Side-chain replacements in a minibinder for a Caulobacter winged helix DNA-binding protein

Target sequence: MTGSTMRSWSSPGAATTLESFAGFLLAMTSITPPRASARQMLAFCIVAMANIRNESINLADLMTAGGDDGDGKAILGRSIERTFGLFMEPTRQNPDGLGWVTQELDPDDRRKKYLKLTEKGWEAVATIAEGTWRAS

Starting binder sequence: SEELEEELEELKEENEEVTEFLESIKSSAKAAANDDDDDDDDDDEAEAMISIIDDMIILFKAHFLFQVVLILIALNQ

This is the structural model for those sequences.
């Protein structure tokens, strides 16, 4: 409700940011399996950001982009290589994949593979973006 | 543009304040877990709370990426 300012934030937009965060969480949980981890969700958002900016990203780039936590440990460790499969297209080895992300070969170097959003991936981004949108 | 840079900086400041708040809650939870009362039955609850706070911090980072994306989309005419 407007006018409820029980918490005193230094930044005037912090309460609005928290409302946006709640919308983000609702959208994210509505389209992901219940057991998707926070790290998996962050990894997808990093890939989505790169795709929106039309920037190439592979799994190594993804692990680097995750950065470190408050204790200096990498947030996206080597386990993300396996667990990112949640977002990949379903295969015999990975039948539970959501189909949001696919690998595409570099046209100049077939050994290089990049993570690209599929049509379903772009739909997921739109859902999350809608949930994140800050109310005026 | 200069307007874009100003909006992103304001957003960054807002996110930094909320992140600092979440980190302070984590520090308080860690302090409670290390209390010298020799009461062991609360250690599992403290560890669970710390884990939840860690997840919230990670998800808030992911949220920031989408905030940036929305600003970029709004300006990409």
């Amino acid at each position: 409700m407007t006018g409820s300012t029980m918490r005193s934030w230094s930044s005037p937009g912090a309460a609005t940011t928290l409302e946006s965060f709640a919308g983000f969480l609702l959208a994210m949980t509505s389209i992901t399996p219940p057991r998707a981890s926070a790290r998996q969700m962050l990894a997808f958002c990093i890939v989505a950001m790169a795709n929106i900016r039309n920037e190439s990203i592979n799994l190594a780039d993804l692990m680097t982009a995750g950065g470190d936590d408050g204790d200096g440990k990498a947030i996206l460790g080597r386990s993300i290589e396996r667990t990112f499969g949640l977002f990949m297209e379903p295969t015999r080895q990975n039948p539970d994949g959501l189909g949001w992300v696919t690998q595409e070969l570099d046209p100049d170097d077939r050994r290089k593979k990049y993570l690209k959003l599929t049509e379903k991936g772009w739909e997921a981004v739109a859902t999350i973006a809608e949930g994140t949108w800050r109310a005026s | 543009s200069e307007e874009l840079e100003e909006e992103l900086e304001e957003l960054k400041e807002e996110n930094e304040e909320v992140t600092e708040f979440l980190e302070s809650i984590k520090s308080s939870a860690k302090a409670a877990a290390n209390d010298d009362d020799d009461d062991d039955d609360d250690d599992d609850e403290a560890e669970a709370m710390i884990s939840i706070i860690d997840d919230m911090i990670i998800l808030f980072k992911a949220h920031f990426l989408f905030q940036v994306v929305l600003i970029l989309i709004a300006l990409n005419q």

The target is a winged helix DNA-binding protein from Caulobacter, possibly a single domain of it. The second helix of the 77-residue binder lies on a largely hydrophobic, helical surface that includes target Phe21, Phe24, Leu42, Cys45, Met49 and Ile128. The first helix reaches target Trp9, Thr17 and the loop residue Asp71. All structures and binding outcomes here are computed, and none is measured. Each step is compared with the parent sequence, the best design up to that point.

Step 1. Lys26Arg alters a first-helix residue that grazes target Asp71. The variant and the parent sequence are predicted to bind about equally. Arginine keeps the positive charge but forms no lasting contact, and the replacement is not retained.

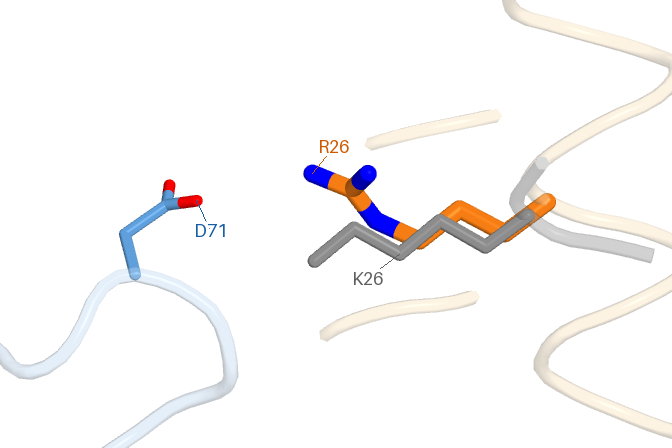
Lys26Arg near target Asp71, with the old side chain gray, the new one orange and target residues blue. These views use one predicted model apiece and draw its polar contacts as dashes; the text follows the consensus of the predictions, so the two can differ.

Step 2. Glu13Gln/Leu59Ser/Lys61Tyr/Leu72Phe includes binder Leu59, which rests on target Phe21, Leu25, Ala38 and Met41; the other three residues are peripheral. The set is likely a setback for binding and is dropped. Tyr61 and Phe72 reach target Leu42 and Arg53, respectively, but Ser59 keeps only target Phe21. A small polar residue probably underfills this hydrophobic patch, although its effect is not isolated.

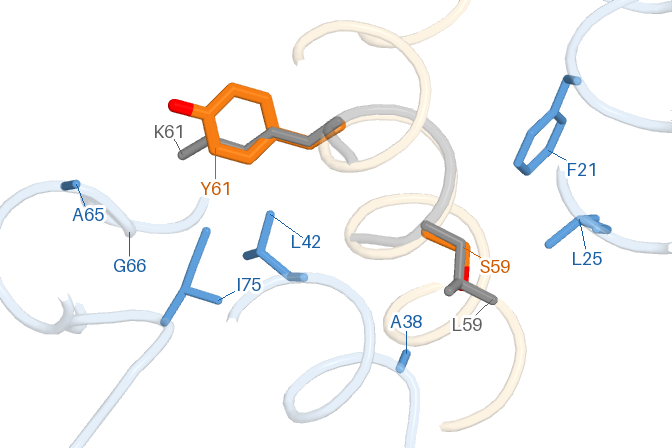
Leu59Ser and Lys61Tyr with target Phe21, Leu25, Ala38, Leu42 and Ile75.

Step 3. Leu11Met/Lys61Arg/Leu65Lys/Phe66Leu changes two marginal residues, along with Leu65, on target Cys45 and Ile46, and Phe66, in a pocket of target Phe24, Cys45, Val125, Ile128 and Ala129. The predicted effect on affinity is detrimental, and the parent sequence stays. Arg61 hydrogen-bonds to the target backbone at Gly66 and Asp68, but Lys65 shifts to target Met49 and Leu66 keeps only target Phe24 and Ile128. The lost nonpolar packing plausibly outweighs the new bonds.

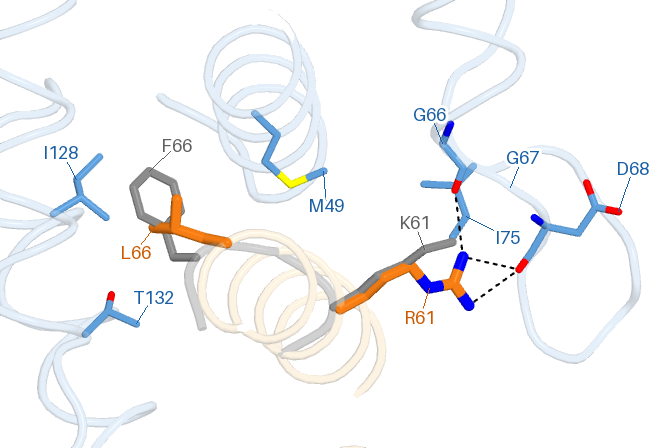
Phe66Leu and Lys61Arg with target Gly66, Asp68, Ile75 and Ile128.

Step 4. Phe60Thr replaces a ring that lies against target Thr17 and Phe21. Modelled binding drops, so the replacement is rejected. Thr60 only brushes target Phe21, and the first helix loses some packing on target Trp9 and Gly13. Threonine is probably too small and polar to cover this surface.

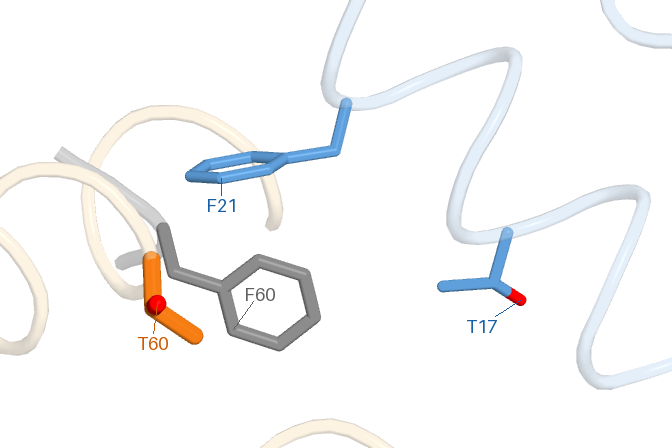
Phe60Thr with target Thr17 and Phe21.

Step 5. Lys30Arg/Val69Met/Leu70Phe/Leu72Glu alters a salt bridge to target Asp71, the packing of Val69 on target Met49 and Ile52, that of Leu70 on target Ala129, Thr132 and Trp133, and a faint contact with target Arg53. All told, predicted binding is little different, and the set is not kept. Arg30 and Met69 preserve their partners, Glu72 forms a salt bridge with target Arg53, and Phe70 retains only target Trp133. Gains and losses may cancel.

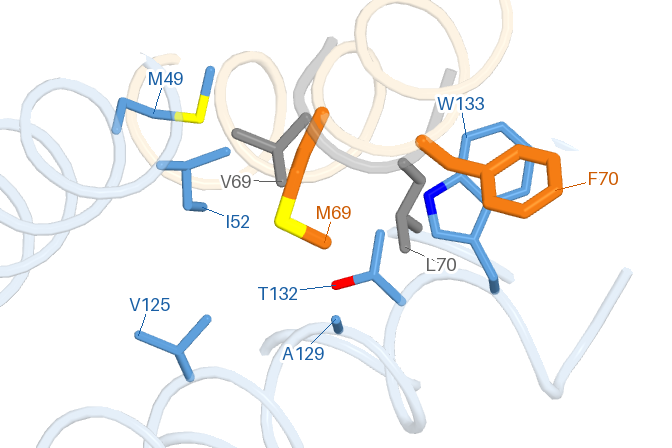
Val69Met and Leu70Phe with target Met49, Ile52, Ala129, Thr132 and Trp133.

Step 6. Glu17Arg/Phe21Ile/Lys30Tyr/Leu59Arg changes, in order, hydrogen bonds to target Ser10 and Ser11, packing on target Trp9, the bridge to target Asp71 and the leucine on the target Phe21 patch. The modelled binder holds the target less firmly, and the set is discarded. Those hydrogen bonds and the bridge disappear. Arg59 keeps all of leucine's neighbors but brings a charge among nonpolar groups, another possible cost.

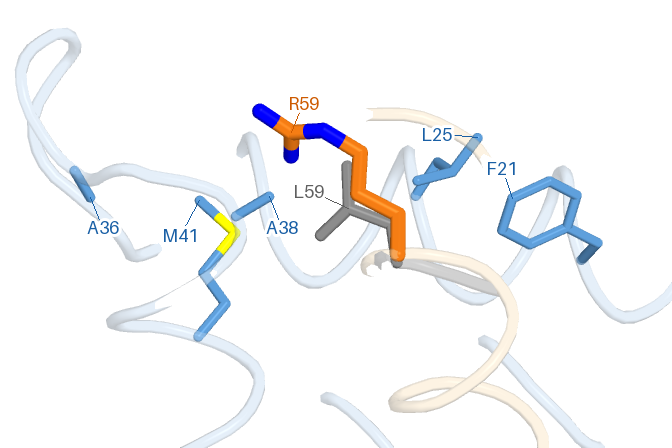
Leu59Arg with target Phe21, Leu25, Ala38 and Met41.

Step 7. Phe66Met replaces the ring in the pocket between target Phe24, Cys45, Val125, Ile128 and Ala129. The variant is predicted to bind more tightly and becomes the parent sequence. Met66 touches the same residues, while binder Leu72 gains target Ile52 and some packing on target Trp9 and Thr132 is lost. The contacts alone do not explain the gain; a long, flexible side chain may settle into the pocket more easily.

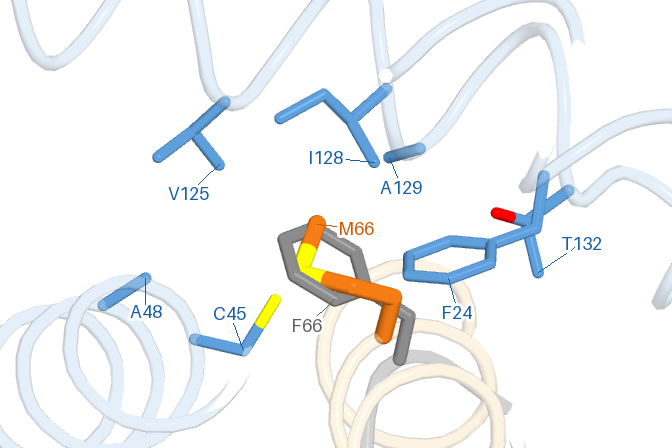
Phe66Met with target Phe24, Cys45, Val125, Ile128 and Ala129.

Step 8. Leu11Trp/Glu14Gln/Phe21Lys/Met66Trp changes the pocket methionine and three first-helix residues: Leu11 has no steady partner, Glu14 hydrogen-bonds to target Thr17, and Phe21 rests on target Trp9. The set is likely neutral for binding and is not adopted. Trp66 keeps the pocket contacts and hydrogen-bonds to target Thr132, and Trp11 reaches target Thr16, Thr17 and Ser20. Lys21 loses its partner, and binder residues 60, 62 and 63 shed contacts, perhaps offsetting these gains.

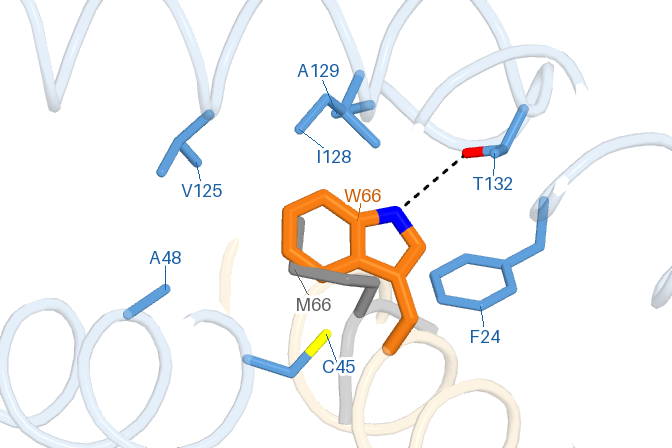
Met66Trp with target Phe24, Cys45, Val125, Ile128, Ala129 and Thr132.

Step 9. Ala62Leu enlarges a side chain that meets target Phe24, Leu42 and Cys45. The expected effect on affinity is strongly detrimental, and alanine stays. No reliable bound arrangement emerges, so new contacts cannot be assigned. The helix probably approaches the target too closely here to admit more than a very small side chain.

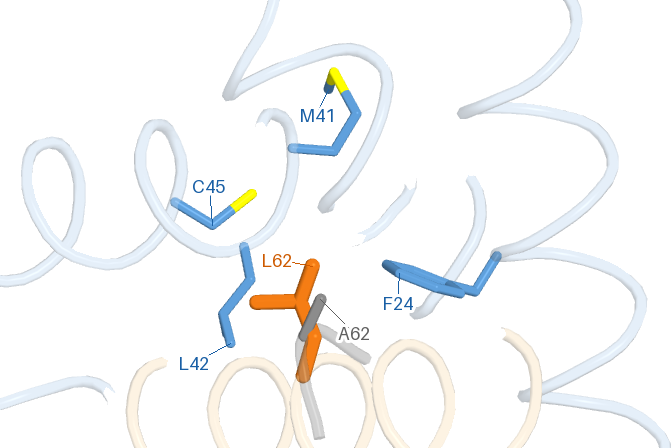
Ala62Leu with target Phe24, Met41, Leu42 and Cys45.

Step 10. Leu70Ala shortens a residue lying on target Ala129 and Trp133. Modelled binding holds about steady, and the parent sequence is unchanged. Ala70 still touches both residues, and binder Ile71 also reaches target Trp133, which suggests that leucine's extra bulk adds little.

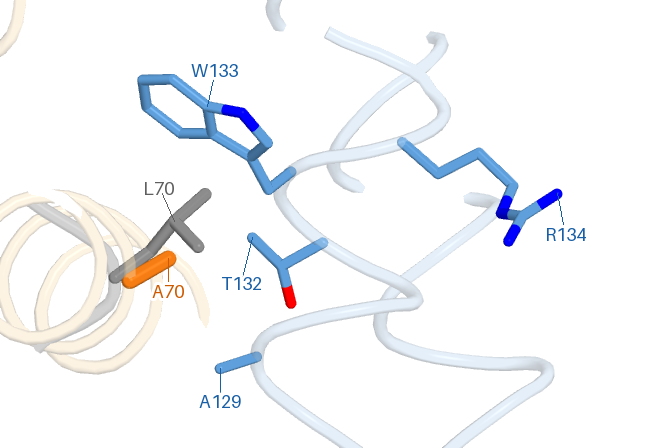
Leu70Ala with target Ala129, Thr132 and Trp133.

Step 11. Asp44Lys reverses the charge of a second-helix residue with no steady target contact. Overall, the variant is predicted to bind much as before and is not kept. Lys44 also finds no partner, consistent with a position outside the interface.

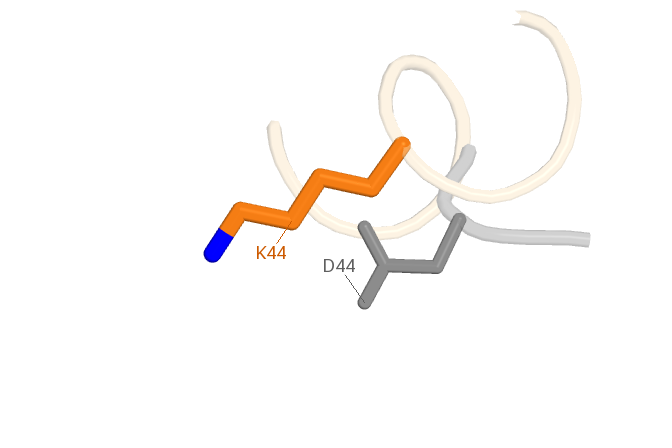
Asp44Lys, with no target residue close enough to be drawn.

Step 12. Leu11Phe/Asn15Gln/Glu17Arg/Phe60Ile combines three first-helix positions that now have little or no contact with the ring on target Thr17 and Phe21. The modelled binder holds the target about as firmly, and the set is not retained. The new first-helix residues make no lasting contact, while Ile60 keeps target Phe21. Isoleucine may preserve hydrophobic cover that threonine could not, although binder Lys26 also forms a possibly compensating salt bridge with target Asp69.

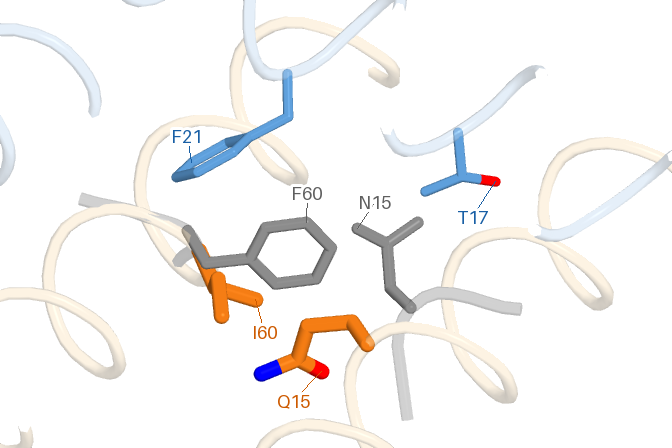
Phe60Ile and Asn15Gln with target Thr17 and Phe21.

Step 13. Asp55Glu/Leu59Ala/Phe60Leu/Ala62Glu alters a run of second-helix residues covering target Thr17, Phe21, Phe24, Leu25, Ala38, Met41, Leu42 and Cys45. The variant is predicted to bind far more weakly than the parent sequence and is rejected. Ala59 and Leu60 keep only target Phe21. Glu62 hydrogen-bonds to the backbone of target Leu42 but puts bulk and charge in a tight nonpolar space. Crowding and lost packing probably both contribute.

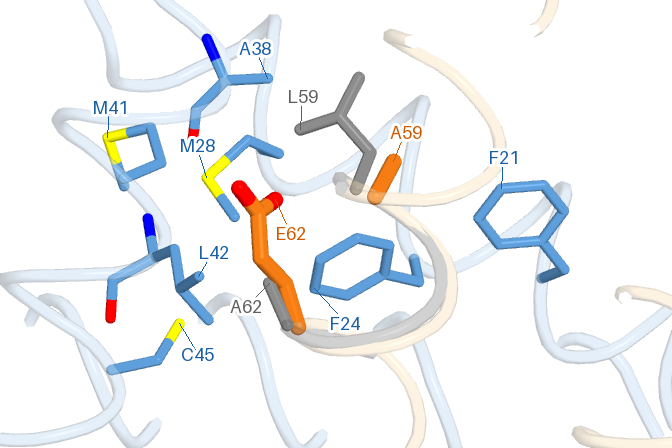
Ala62Glu and Leu59Ala with target Phe21, Phe24, Met41, Leu42 and Cys45.

Step 14. Glu14Arg/Phe21Arg/Leu59Phe/Leu70Val changes residues that contact, in order, target Thr17, Trp9, the patch around target Phe21, and target Ala129 and Trp133. The set likely makes little difference to binding and is not adopted. Arg14 keeps the hydrogen bond, Arg21 loses its partner, and Val70 adds target Thr132. Phe59 preserves all of leucine's contacts, suggesting that the patch accepts another large hydrophobic residue.

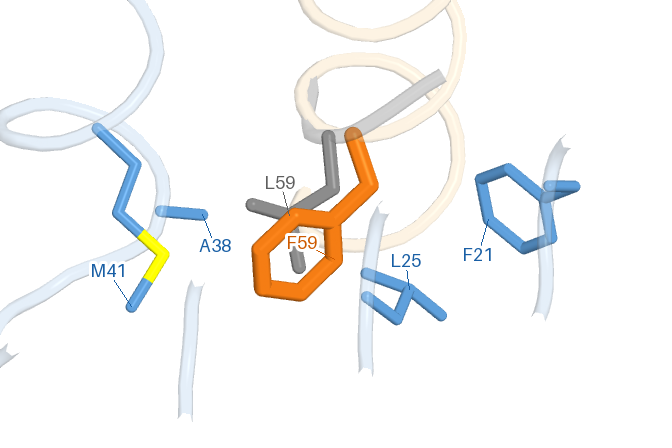
Leu59Phe with target Phe21, Leu25, Ala38 and Met41.

Step 15. Glu17Arg/Val18Leu/Ala62His/Gln67Ser changes three residues that only skim the target, together with the alanine facing target Phe24, Leu42 and Cys45. The predicted effect on affinity is severely detrimental, and the set is dropped. The complex cannot be placed with confidence. His62 is the likeliest cause, since leucine alone at this position has a similar effect.

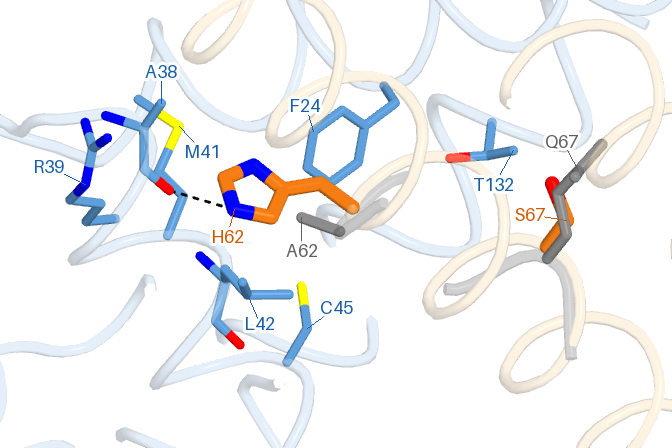
Ala62His and Gln67Ser with target Phe24, Leu42, Cys45 and Thr132.

Step 16. Phe21Arg/Asp55Trp/Phe60Ile/Lys61Arg replaces residues resting, in order, on target Trp9, Ala38, Thr17 with Phe21, and Ile75. Binding falls in the model, and the parent sequence stays. Arg21 and Trp55 make little or no contact, Ile60 loses target Thr17, and Arg61 reaches target Leu42 and the backbone of target Ala65 and Gly66. Arg21 and Ile60 each occur in neutral sets, so suspicion falls on Trp55, Arg61 or the accumulated losses.

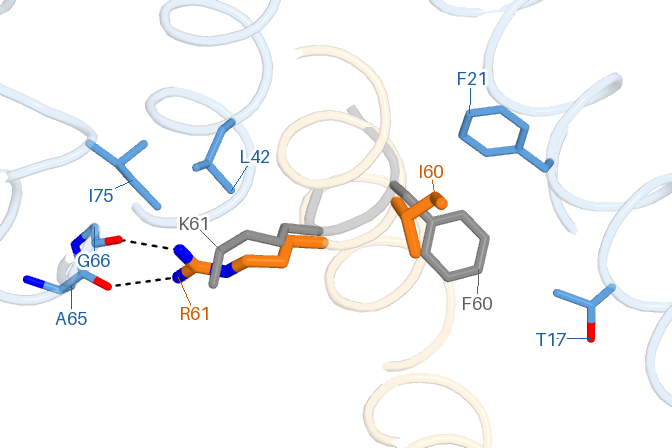
Lys61Arg and Phe60Ile with target Thr17, Phe21, Leu42, Ala65, Gly66 and Ile75.

Step 17. Val68Leu lengthens a side chain lying on target Met49. On balance, predicted binding is about the same, and valine is kept. Leu68 touches the same methionine while binder Leu65 loses it, so the larger residue may simply redistribute the packing.

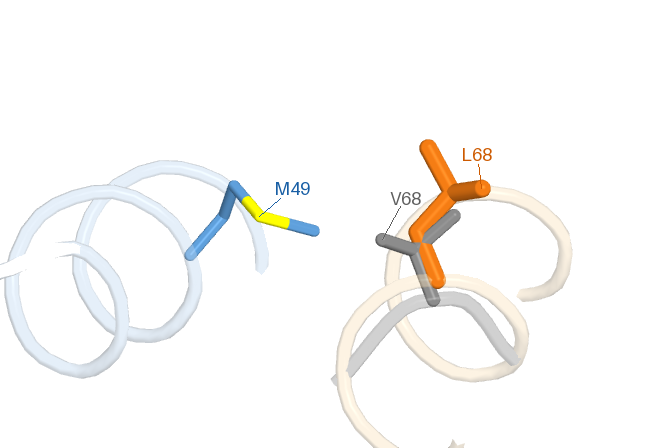
Val68Leu with target Met49.

Step 18. Glu17Arg/Lys26Arg/Leu70Ala/Ala74Lys alters a faint contact with target Ser11 and Ala14, a salt bridge that Lys26 now makes with target Asp71, packing on target Ala129 and Trp133, and an alanine with no steady partner. The modelled binder holds the target more firmly, and all four replacements are carried forward. Arg17 grazes target Arg7, Arg26 and Ala70 keep their partners, and Lys74 lies against target Trp133. Lysine's long chain and charged tip suit an aromatic ring, and Lys26Arg and Leu70Ala were each neutral alone, so Lys74 is a plausible but unisolated contributor.

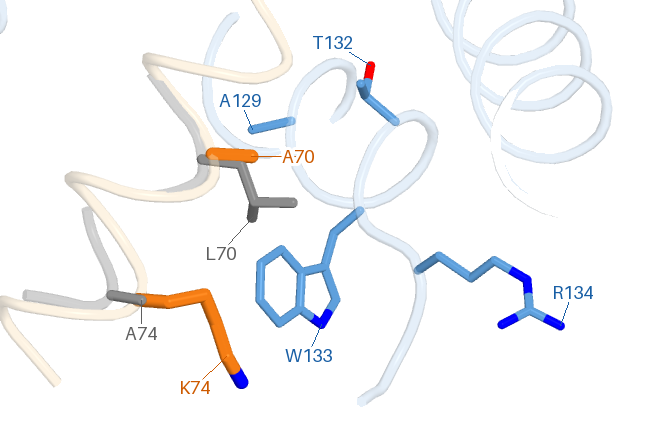
Leu70Ala and Ala74Lys with target Ala129, Thr132, Trp133 and Arg134.

The best design overall carries Glu17Arg/Lys26Arg/Phe66Met/Leu70Ala/Ala74Lys. It is predicted to bind better than the starting design, with a confidently modelled interface.

Final binder sequence: SEELEEELEELKEENERVTEFLESIRSSAKAAANDDDDDDDDDDEAEAMISIIDDMIILFKAHFLMQVVAILIKLNQ

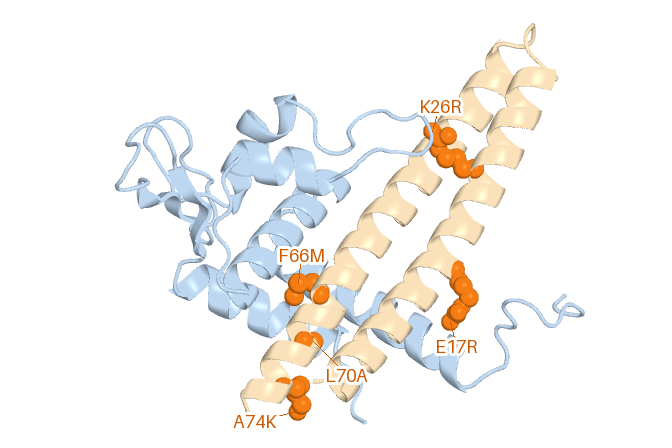
The final complex, with the target pale blue, the binder pale orange and side chains that differ from the start as orange spheres.

The predictions favor a binder whose second helix matches the shape of the target's hydrophobic surface. Binder position 62 is best left as alanine against target Phe24, Leu42 and Cys45. Position 59 suits leucine or phenylalanine on target Phe21, Leu25, Ala38 and Met41, and position 60 suits a sizeable hydrophobic residue, with phenylalanine the safest. Methionine is favored at 66, in the pocket by target Phe24 and Ile128. Binder Ile58, on target Leu42 and Ile75, and His63, hydrogen-bonded to target Ser20, belong to this core but were never varied. Nonpolar residues at 65, 68 and 69 cover target Met49.

The edges appear more permissive. Position 70 accepts several nonpolar sizes, and the favored design places lysine at 74 on target Trp133 and basic residues at 26 and 30 beside target Asp71. The predictions argue most strongly against enlarging residue 62, and also against threonine at 60. On evidence from combined replacements only, they disfavor small or charged residues at 59 and giving up core packing in exchange for peripheral hydrogen bonds.